Interviewer: The target is asparagine synthetase B from Bacteroidota.

Target sequence: MKTKALLLLMLVTFIGYGQKSPAETAEGTVDGVHITIDYGSPRVNGRTIYGNLVPYGKIWRAGANKNTTIKFDKEVSIEGKKIPAGKYGFFIIPNENGSWTAIFNKKNDGWGAYDYKESDDALRLDVEAHNTDENKEELMFKVTEDAIKFAWADKYLKLKLK

Starting binder sequence: SKPMDRLVMNFAKYMASFAPQAAEKKVDMEQVGETIMMHLEEALKGAGSIEDLSYEEIKEFLDNLVEALNKLLAQ

Computed backbone of the complex, before any changes:
Amino acid sequence: MKTKALLLLMLVTFIGYGQKSPAETAEGTVDGVHITIDYGSPRVNGRTIYGNLVPYGKIWRAGANKNTTIKFDKEVSIEGKKIPAGKYGFFIIPNENGSWTAIFNKKNDGWGAYDYKESDDALRLDVEAHNTDENKEELMFKVTEDAIKFAWADKYLKLKLK
Amino acid sequence: SKPMDRLVMNFAKYMASFAPQAAEKKVDMEQVGETIMMHLEEALKGAGSIEDLSYEEIKEFLDNLVEALNKLLAQ
């Protein structure tokens, strides 16, 4: 067994031991496009999230456990950019300057970003992160009539469709 | 690969010491898992595999991870 593989096995063991976040699904339809978001919903639990648990400037799976996936049953426009029908791994790069990156990646079946490659990105969007009015204890996605919303802790994003 | 073996063994010793301290201080193990995941994701830089990382890249990853885990113990 190679030493690097042993290191990975040890890391994955600790990652798996810590899993306590419920699996959730958010669904909705925007202009006839059915959208399904599957994700793990971590809790804040009194922790500092952005800048600590979720470092600025680094790719983040925007969830817990298995990767967050977003599926579109038809081509859709997100913040003015088109993405084909399909199921995508969803990631976020938080940024202290308030301009966060939302990423839709063709690789959709990983755990965290172990298999993430920028070359697999179908779409990258810069979006404004806004402060929430109150702490959002549970990470949550919502599909509204015109957007995908994400909120956790003290930040939320709105990805406008169309 | 003697330096790589030593690097990984030293980290294994660190984790063996970290785990009981985390339990004693009631560190949130989900936060530990998330911290490890995020540092691993950064270290891979979109590469597909830990096997693609050099000794220097793995050392930097582990040093940064140990620092982050120590912060969890200090909270």
């Amino acid at each position: 067994m190679k030493t690097k593989a042993l290191l990975l096995l040890m890391l994955v063991t600790f990652i798996g031991y810590g899993q306590k976040s419920p699996a959730e699904t958010a669904e909705g339809t925007v202009d006839g496009v059915h959208i399904t978001i599957d994700y793990g919903s971590p809790r804040v639990n009194g922790r500092t999230i952005y800048g600590n648990l979720v470092p600025y400037g680094k790719i983040w799976r925007a969830g817990a456990n298995k990767n967050t996936t977003i599926k579109f049953d038809k081509e859709v426009s997100i913040e003015g950019k088109k993405i084909p029908a399909g199921k995508y791994g969803f990631f976020i790069i938080p940024n202290e300057n308030g301009s966060w990156t939302a990423i839709f990646n063709k690789k959709n079946d990983g755990w965290g970003a172990y298999d993430y490659k920028e070359s697999d990105d179908a779409l990258r969007l810069d979006v404004e992160a806004h402060n929430t009015d109150e702490n959002k204890e549970e990470l949550m996605f919502k599909v509204t009539e015109d957007a995908i919303k994400f909120a956790w802790a003290d930040k939320y994003l709105k990805l406008k469709l169309k | 690969s003697k330096p790589m073996d030593r690097l990984v063994m030293n980290f294994a010793k660190y984790m063996a010491s970290f785990a009981p301290q985390a339990a004693e201080k009631k560190v949130d193990m989900e936060q530990v898992g998330e911290t490890i995941m995020m540092h691993l994701e950064e270290a891979l830089k979109g590469a597909g595999s830990i096997e693609d990382l050099s000794y220097e890249e793995i050392k930097e990853f582990l040093d940064n991870l140990v620092e982050a885990l120590n912060k969890l113990l200090a909270q």

Designer: All structures and outcomes here are computed predictions, with no binding measured.

Interviewer: The first trial makes V8->Y and I50->E in the binder. What happens?

Designer: Predicted affinity falls, so the starting design remains the running best. V8 lay against the target's T3 and L7, and I50 against its K4, L7 and L8. The variant cannot be placed reliably. A bulky ring or a charge may be unwelcome beside those leucines.

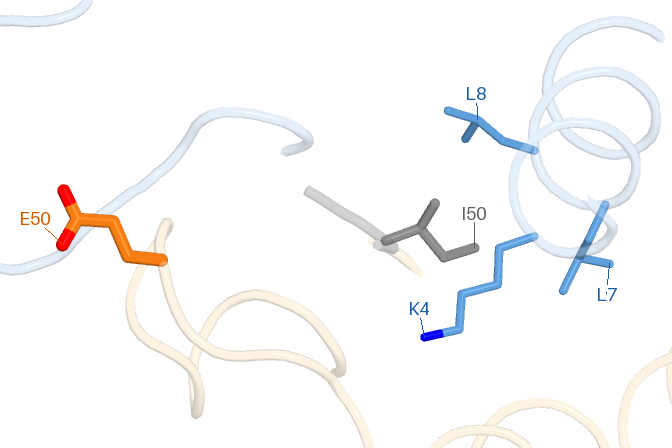
I50->E beside target K4, L7 and L8, with the old side chain gray, the new one orange and target residues blue. These views use one predicted model apiece and draw its polar contacts as dashes; some don't hold up in repeat predictions, and the text doesn't count them.

Interviewer: What about E41->H and E42->Y?

Designer: They bring a large predicted gain and are carried forward. Both glutamates had little contact with the target. Now, in a shifted pose, H41 hydrogen-bonds to the backbone of target D109 and rests against W111. Y42 meets target W111, Y114 and D115, hydrogen-bonding to D115 and the W111 backbone. Rings with polar groups probably suit this aromatic, acidic loop better than negative charges do.

Elsewhere, binder E34 gains a hydrogen bond to target W111, and binder K45 a salt bridge to target D109. The binder gives up D28's salt bridge to target R47 and E30's bond to the backbone of target S21.

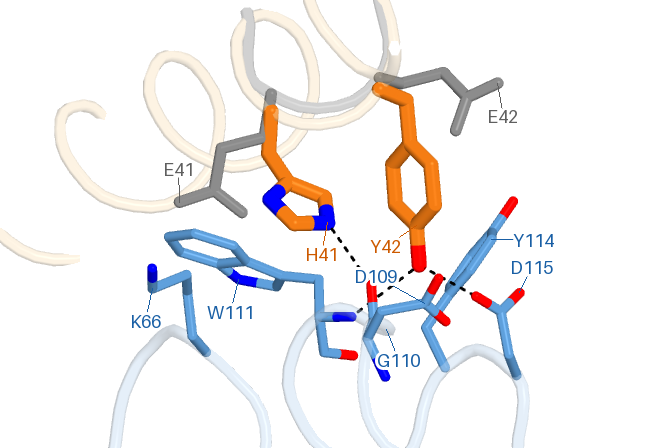
E41->H and E42->Y with target D109, W111, Y114 and D115.

Interviewer: How do M29->V and E51->R fare?

Designer: The result is a predicted loss, and neither is kept. M29 leaned on target Y17, while the shorter valine only grazes Y17 and G18. R51 retains the backbone hydrogen bond to target K4 but loses the packing there. Binder F11 and A19 also lose touch with target M10 and F14, respectively, which may outweigh a new contact between binder M38 and target Y114.

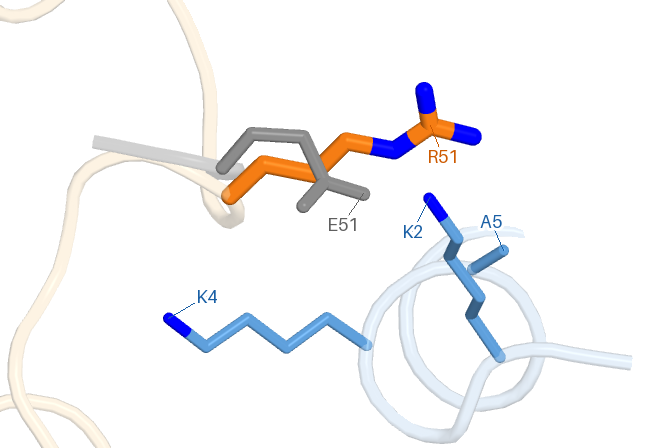
E51->R near target K2, K4 and A5.

Interviewer: And A12->F with H41->Q?

Designer: Predicted affinity falls sharply, so both are dropped. F12 reaches target L6 and L7 as well as M10, but Q41 keeps none of the histidine's hold on target D109 and W111. Binder E34 also parts from that tryptophan. I suspect the loosened loop costs more than the added packing returns.

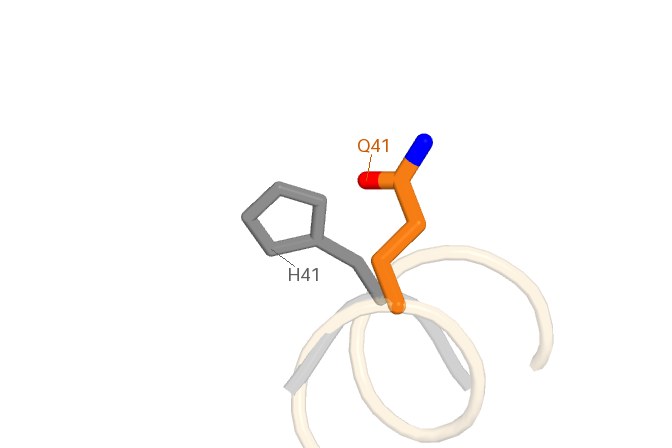
H41->Q on the binder, with no target residue close enough to be drawn.

Interviewer: What comes of M15->Y and E51->Y?

Designer: A predicted loss, leaving the running best unchanged. Y51 adds target M1 and A5 to the existing K4 contact. However, M15 spanned target M10 and F14, and Y15 meets only F14. Binder F11, A19 and E30 each lose a contact too. Flexible methionine may fit along the target helix better than a rigid ring.

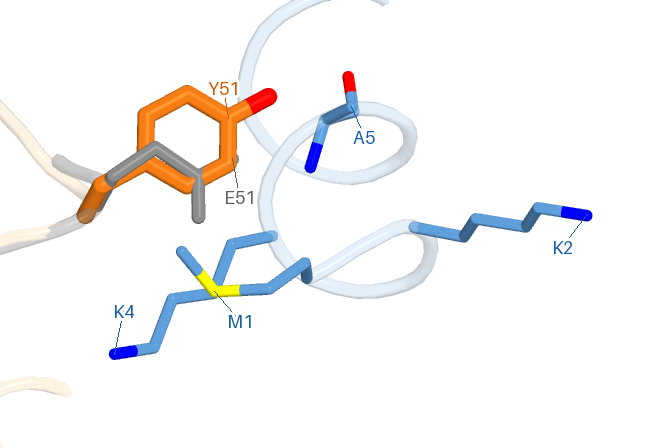
E51->Y beside target M1, K2, K4 and A5.

Interviewer: Suppose E51->Y comes with G33->A instead?

Designer: Predicted affinity rises, making this the running best. G33 only skimmed the target, whereas alanine's methyl group sits against its I15 and G18. Alanine also generally steadies a helix. Y51 keeps the backbone bond to target K4 and lies against K4 and A5. Either mutation could be responsible, and the gain comes despite binder E30 losing contact with target G18.

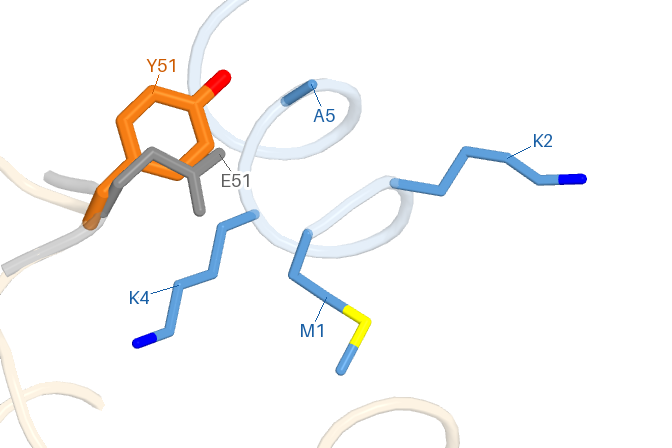
E51->Y with target M1, K2, K4 and A5.

Interviewer: What do S1->Q and E30->K do?

Designer: They cause a large predicted loss and are discarded. S1 hardly reached target M1, but E30 lay along target K20 and hydrogen-bonded to S21. The variant has no dependable placement, so repulsion between the new lysine and target K20 is only a plausible explanation.

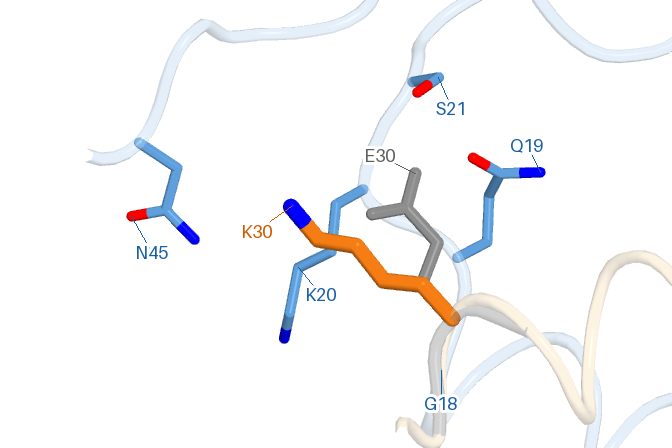
E30->K near target G18, Q19, K20 and S21.

Interviewer: How about F11->M with A33->L?

Designer: Predicted affinity drops steeply, and the running best stands. F11 covered target L7, M10 and L11, while A33 sat close to target I15 and G18. The new contacts are uncertain. Leucine may crowd the space between the helices, or the missing ring may matter.

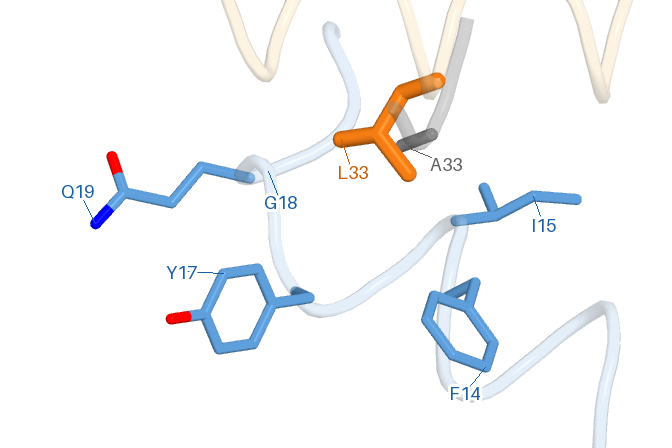
A33->L among target F14, I15, Y17, G18 and Q19.

Interviewer: And F11->V with A33->M, at the same positions?

Designer: Again the predicted loss is large, and neither stays. No convincing bound arrangement emerges. Valine offers less surface than phenylalanine, and methionine needs much more room than alanine. Hydrophobic character alone seems insufficient, though neither trial separates the two positions.

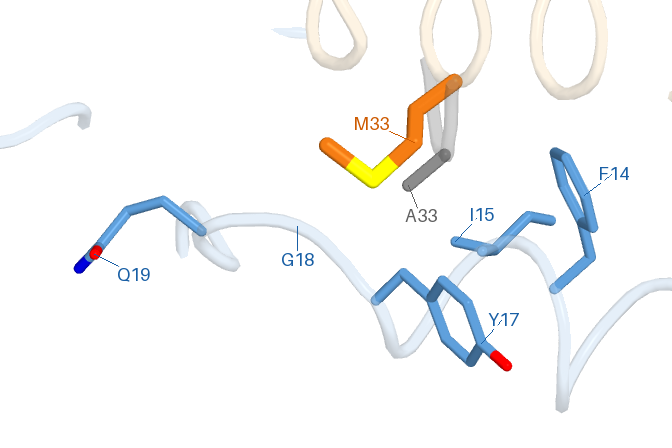
A33->M among target F14, I15, Y17, G18 and Q19.

Interviewer: What follows from A12->Q and Y51->F?

Designer: Predicted affinity is essentially unchanged, so the running best keeps A12 and Y51. Glutamine touches target M10 as alanine did. F51 preserves the backbone bond to target K4 and contacts M1 and L8 besides K4 and A5. The tyrosine hydroxyl therefore looks dispensable, unless the two mutations offset each other.

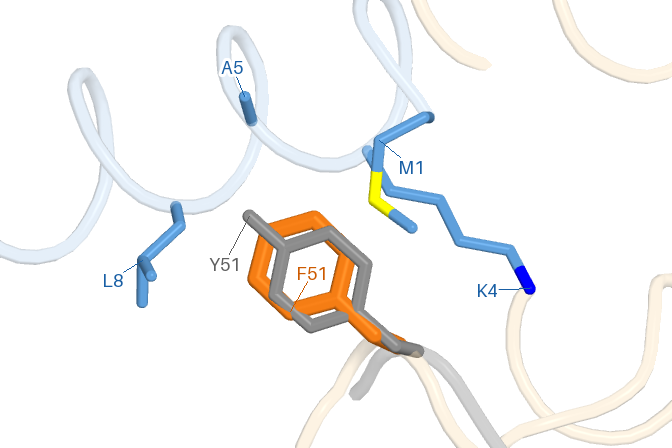
Y51->F beside target M1, K4, A5 and L8.

Interviewer: The next trial combines A12->I, E34->D and M38->Q. How does it go?

Designer: It gives a predicted gain, and all three are carried forward. I12 extends from target M10 to L6. The shorter D34 no longer nestles against target W111, but keeps the hydrogen bond to it and the salt bridge to target R61. Q38 meets target Y114 as well as W111. Binder D28 regains its salt bridge to target R47, while binder F11 leaves target M10. Broader packing with the polar links intact may explain the gain, but no single mutation can be credited.

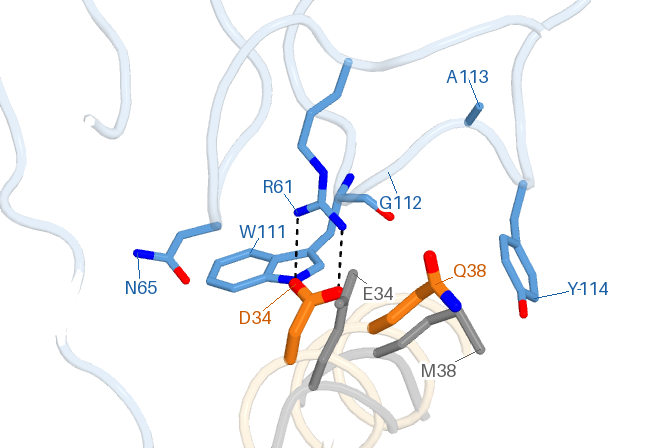
E34->D and M38->Q with target R61, N65, W111 and Y114.

Interviewer: What about D34->A, Y51->T and L53->R?

Designer: Predicted affinity falls a long way, and the set is dropped. The binder's position becomes uncertain. Alanine cannot make D34's bonds to target R61 and W111, and threonine lacks the ring that covered target M1, K4 and A5. L53 bonded to target K4 through its backbone, so arginine there might bring like charges together.

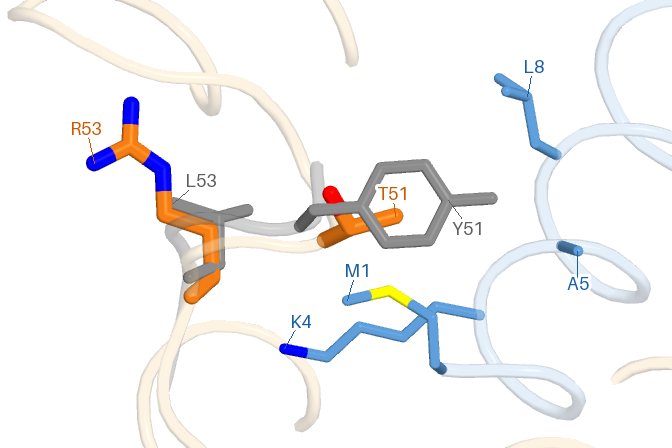
Y51->T and L53->R near target M1, K4, A5 and L8.

Interviewer: And F11->V paired with Y51->I?

Designer: That is a large predicted loss, so both rings stay. F11 rested on target L7 and L11, and Y51 on target M1, K4 and A5. Smaller, branched side chains may fail to cover those surfaces, although the modelled complex is too uncertain to show it.

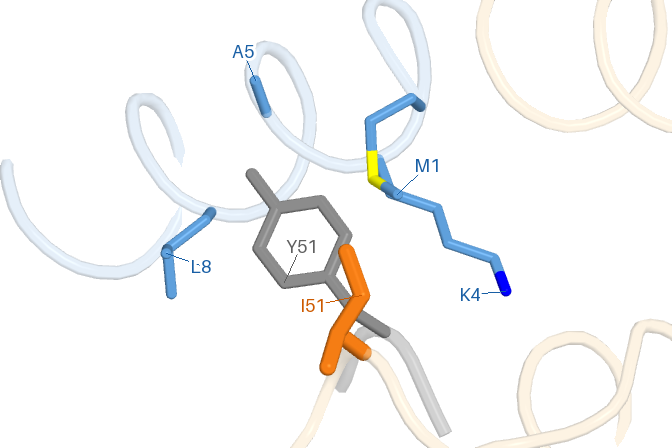
Y51->I beside target M1, K4, A5 and L8.

Interviewer: How does the binder respond to M37->L and Y51->E?

Designer: Its predicted affinity falls sharply, and neither is retained. L37 still meets target I15 and W111. E51 keeps the backbone bond and packing with target K4 but loses M1 and A5. These modest changes do not fully explain so large a loss, especially as earlier designs carried E51.

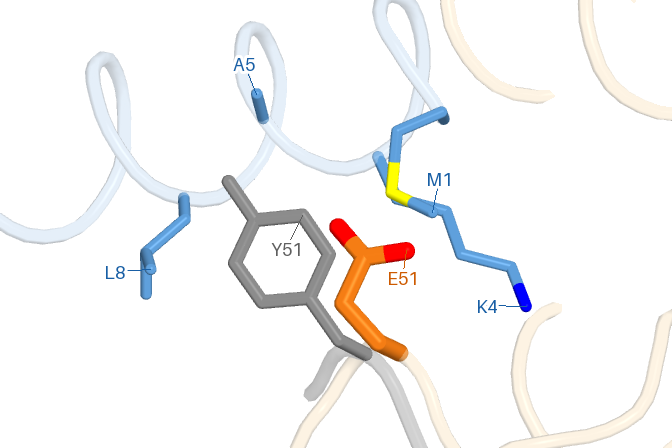
Y51->E beside target M1, K4, A5 and L8.

Interviewer: What happens with M4->H and M29->Q?

Designer: A large predicted loss rules the pair out. H4 touches target K4 as methionine did, but that lysine loses its hydrogen bonds with binder Y51 and L53 and its contact with binder I58. M29 lay against target F14 and Y17, whereas Q29 only brushes Y17, G18 and K20. A polar amide is probably a poorer partner for those rings, though either site could contribute.

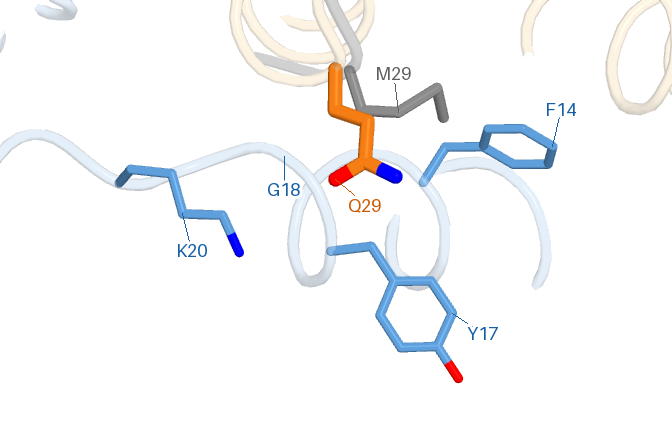
M29->Q near target F14, Y17, G18 and K20.

Interviewer: And V8->W with M15->V?

Designer: Predicted affinity drops heavily, with no reliable placement, and the running best holds. V8 fitted against target T3 and L7, where tryptophan may be too big. M15 reached target M10 and F14, which valine may be too short to span.

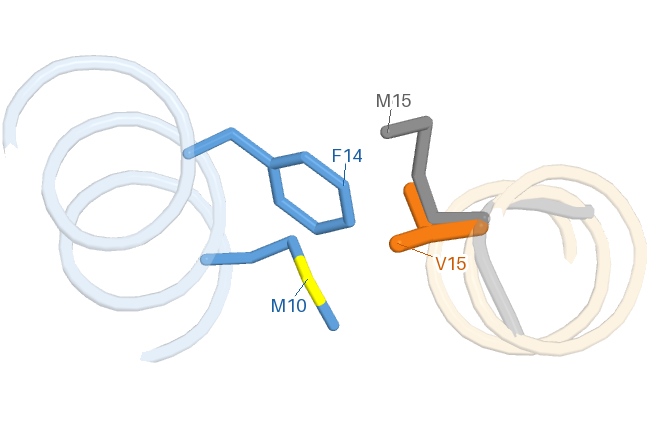
M15->V with target M10 and F14.

Interviewer: What is the effect of E30->N, I58->T and L62->H?

Designer: The predicted loss is large, and none is adopted. E30 contacted target K20 and bonded to both the side chain and backbone of S21, and asparagine is shorter and uncharged. I58 and L62 touched target K4 and L7, respectively. Polar replacements might weaken that packing or the binder's own fold, but their contacts cannot be read with confidence.

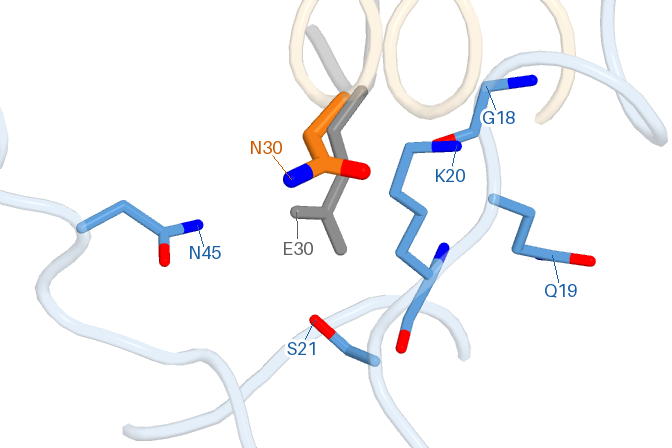
E30->N near target G18, Q19, K20 and S21.

Interviewer: How do D34->L and I58->M turn out?

Designer: Predicted affinity falls far below that of the running best, which stays. The bound arrangement is unresolved. Leucine resembles aspartate in size but cannot form its bonds with target R61 and W111. That seems the likelier cause, although methionine could also disturb the contact I58 made with target K4.

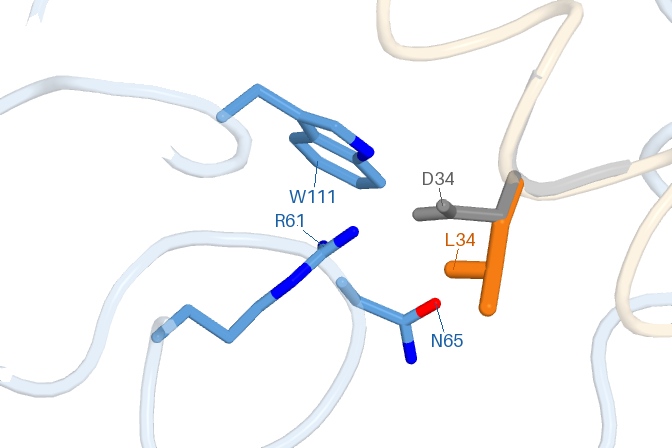
D34->L with target R61, N65 and W111.

Interviewer: What about E30->P and L53->V?

Designer: They produce a large predicted loss and are set aside, with no trustworthy structure to inspect. Proline removes the carboxylate that bonded to target S21 and may distort the binder's second helix. Valine could in principle keep L53's backbone bond to target K4, but its branching might reshape the loop.

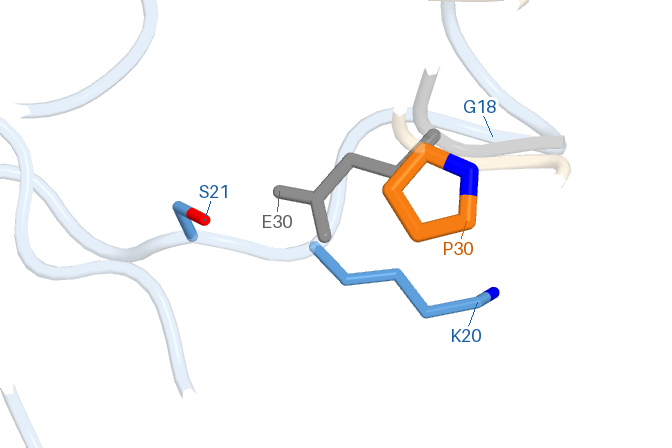
E30->P near target G18, K20 and S21.

Interviewer: Which design is best overall?

Designer: The one carrying A12->I, G33->A, E34->D, M38->Q, E41->H, E42->Y and E51->Y. It shows a large predicted gain over the start, with a confidently modelled interface.

Final sequence: SKPMDRLVMNFIKYMASFAPQAAEKKVDMEQVADTIMQHLHYALKGAGSIYDLSYEEIKEFLDNLVEALNKLLAQ

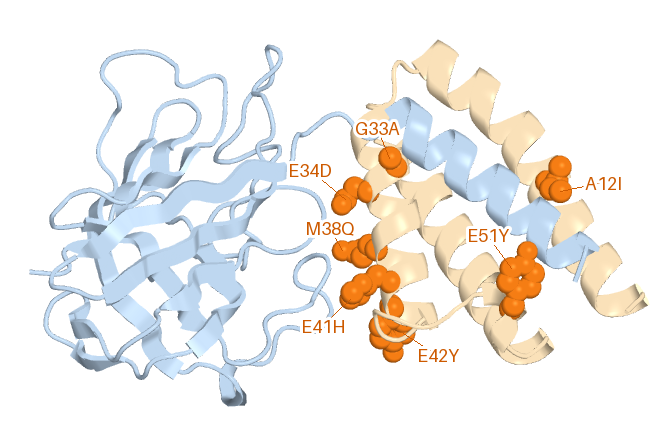
The final complex, with the target pale blue, the binder pale orange and side chains that differ from the start as orange spheres.

Interviewer: What does this target want from a binder?

Designer: The predictions favor hydrophobic cover along the target helix from L6 to Y17. The binder supplies it with compact V8, aromatic F11, flexible M15 and M29, and I12, I36 and M37, supported by F61 and L62. A small alanine suits position 33. Near target K4, they favor backbone hydrogen bonds from binder positions 51 and 53, with tyrosine or phenylalanine at 51.

At the target's loops, they favor acidic side chains at binder position 30, facing target K20 and S21, and at 34, facing target R61 and W111. Binder H41 and Y42, which together gave the largest predicted gain, offer polar rings to the target loop from D109 to D115, with binder Q38 alongside.

Because the mutations came in groups, the cautions are inferences. The predictions argue against bulk at binder positions 8 and 33, losing the rings at 11, 41 or 51, replacing the methionines at 15 and 29, and removing the negative charge at 30 or 34.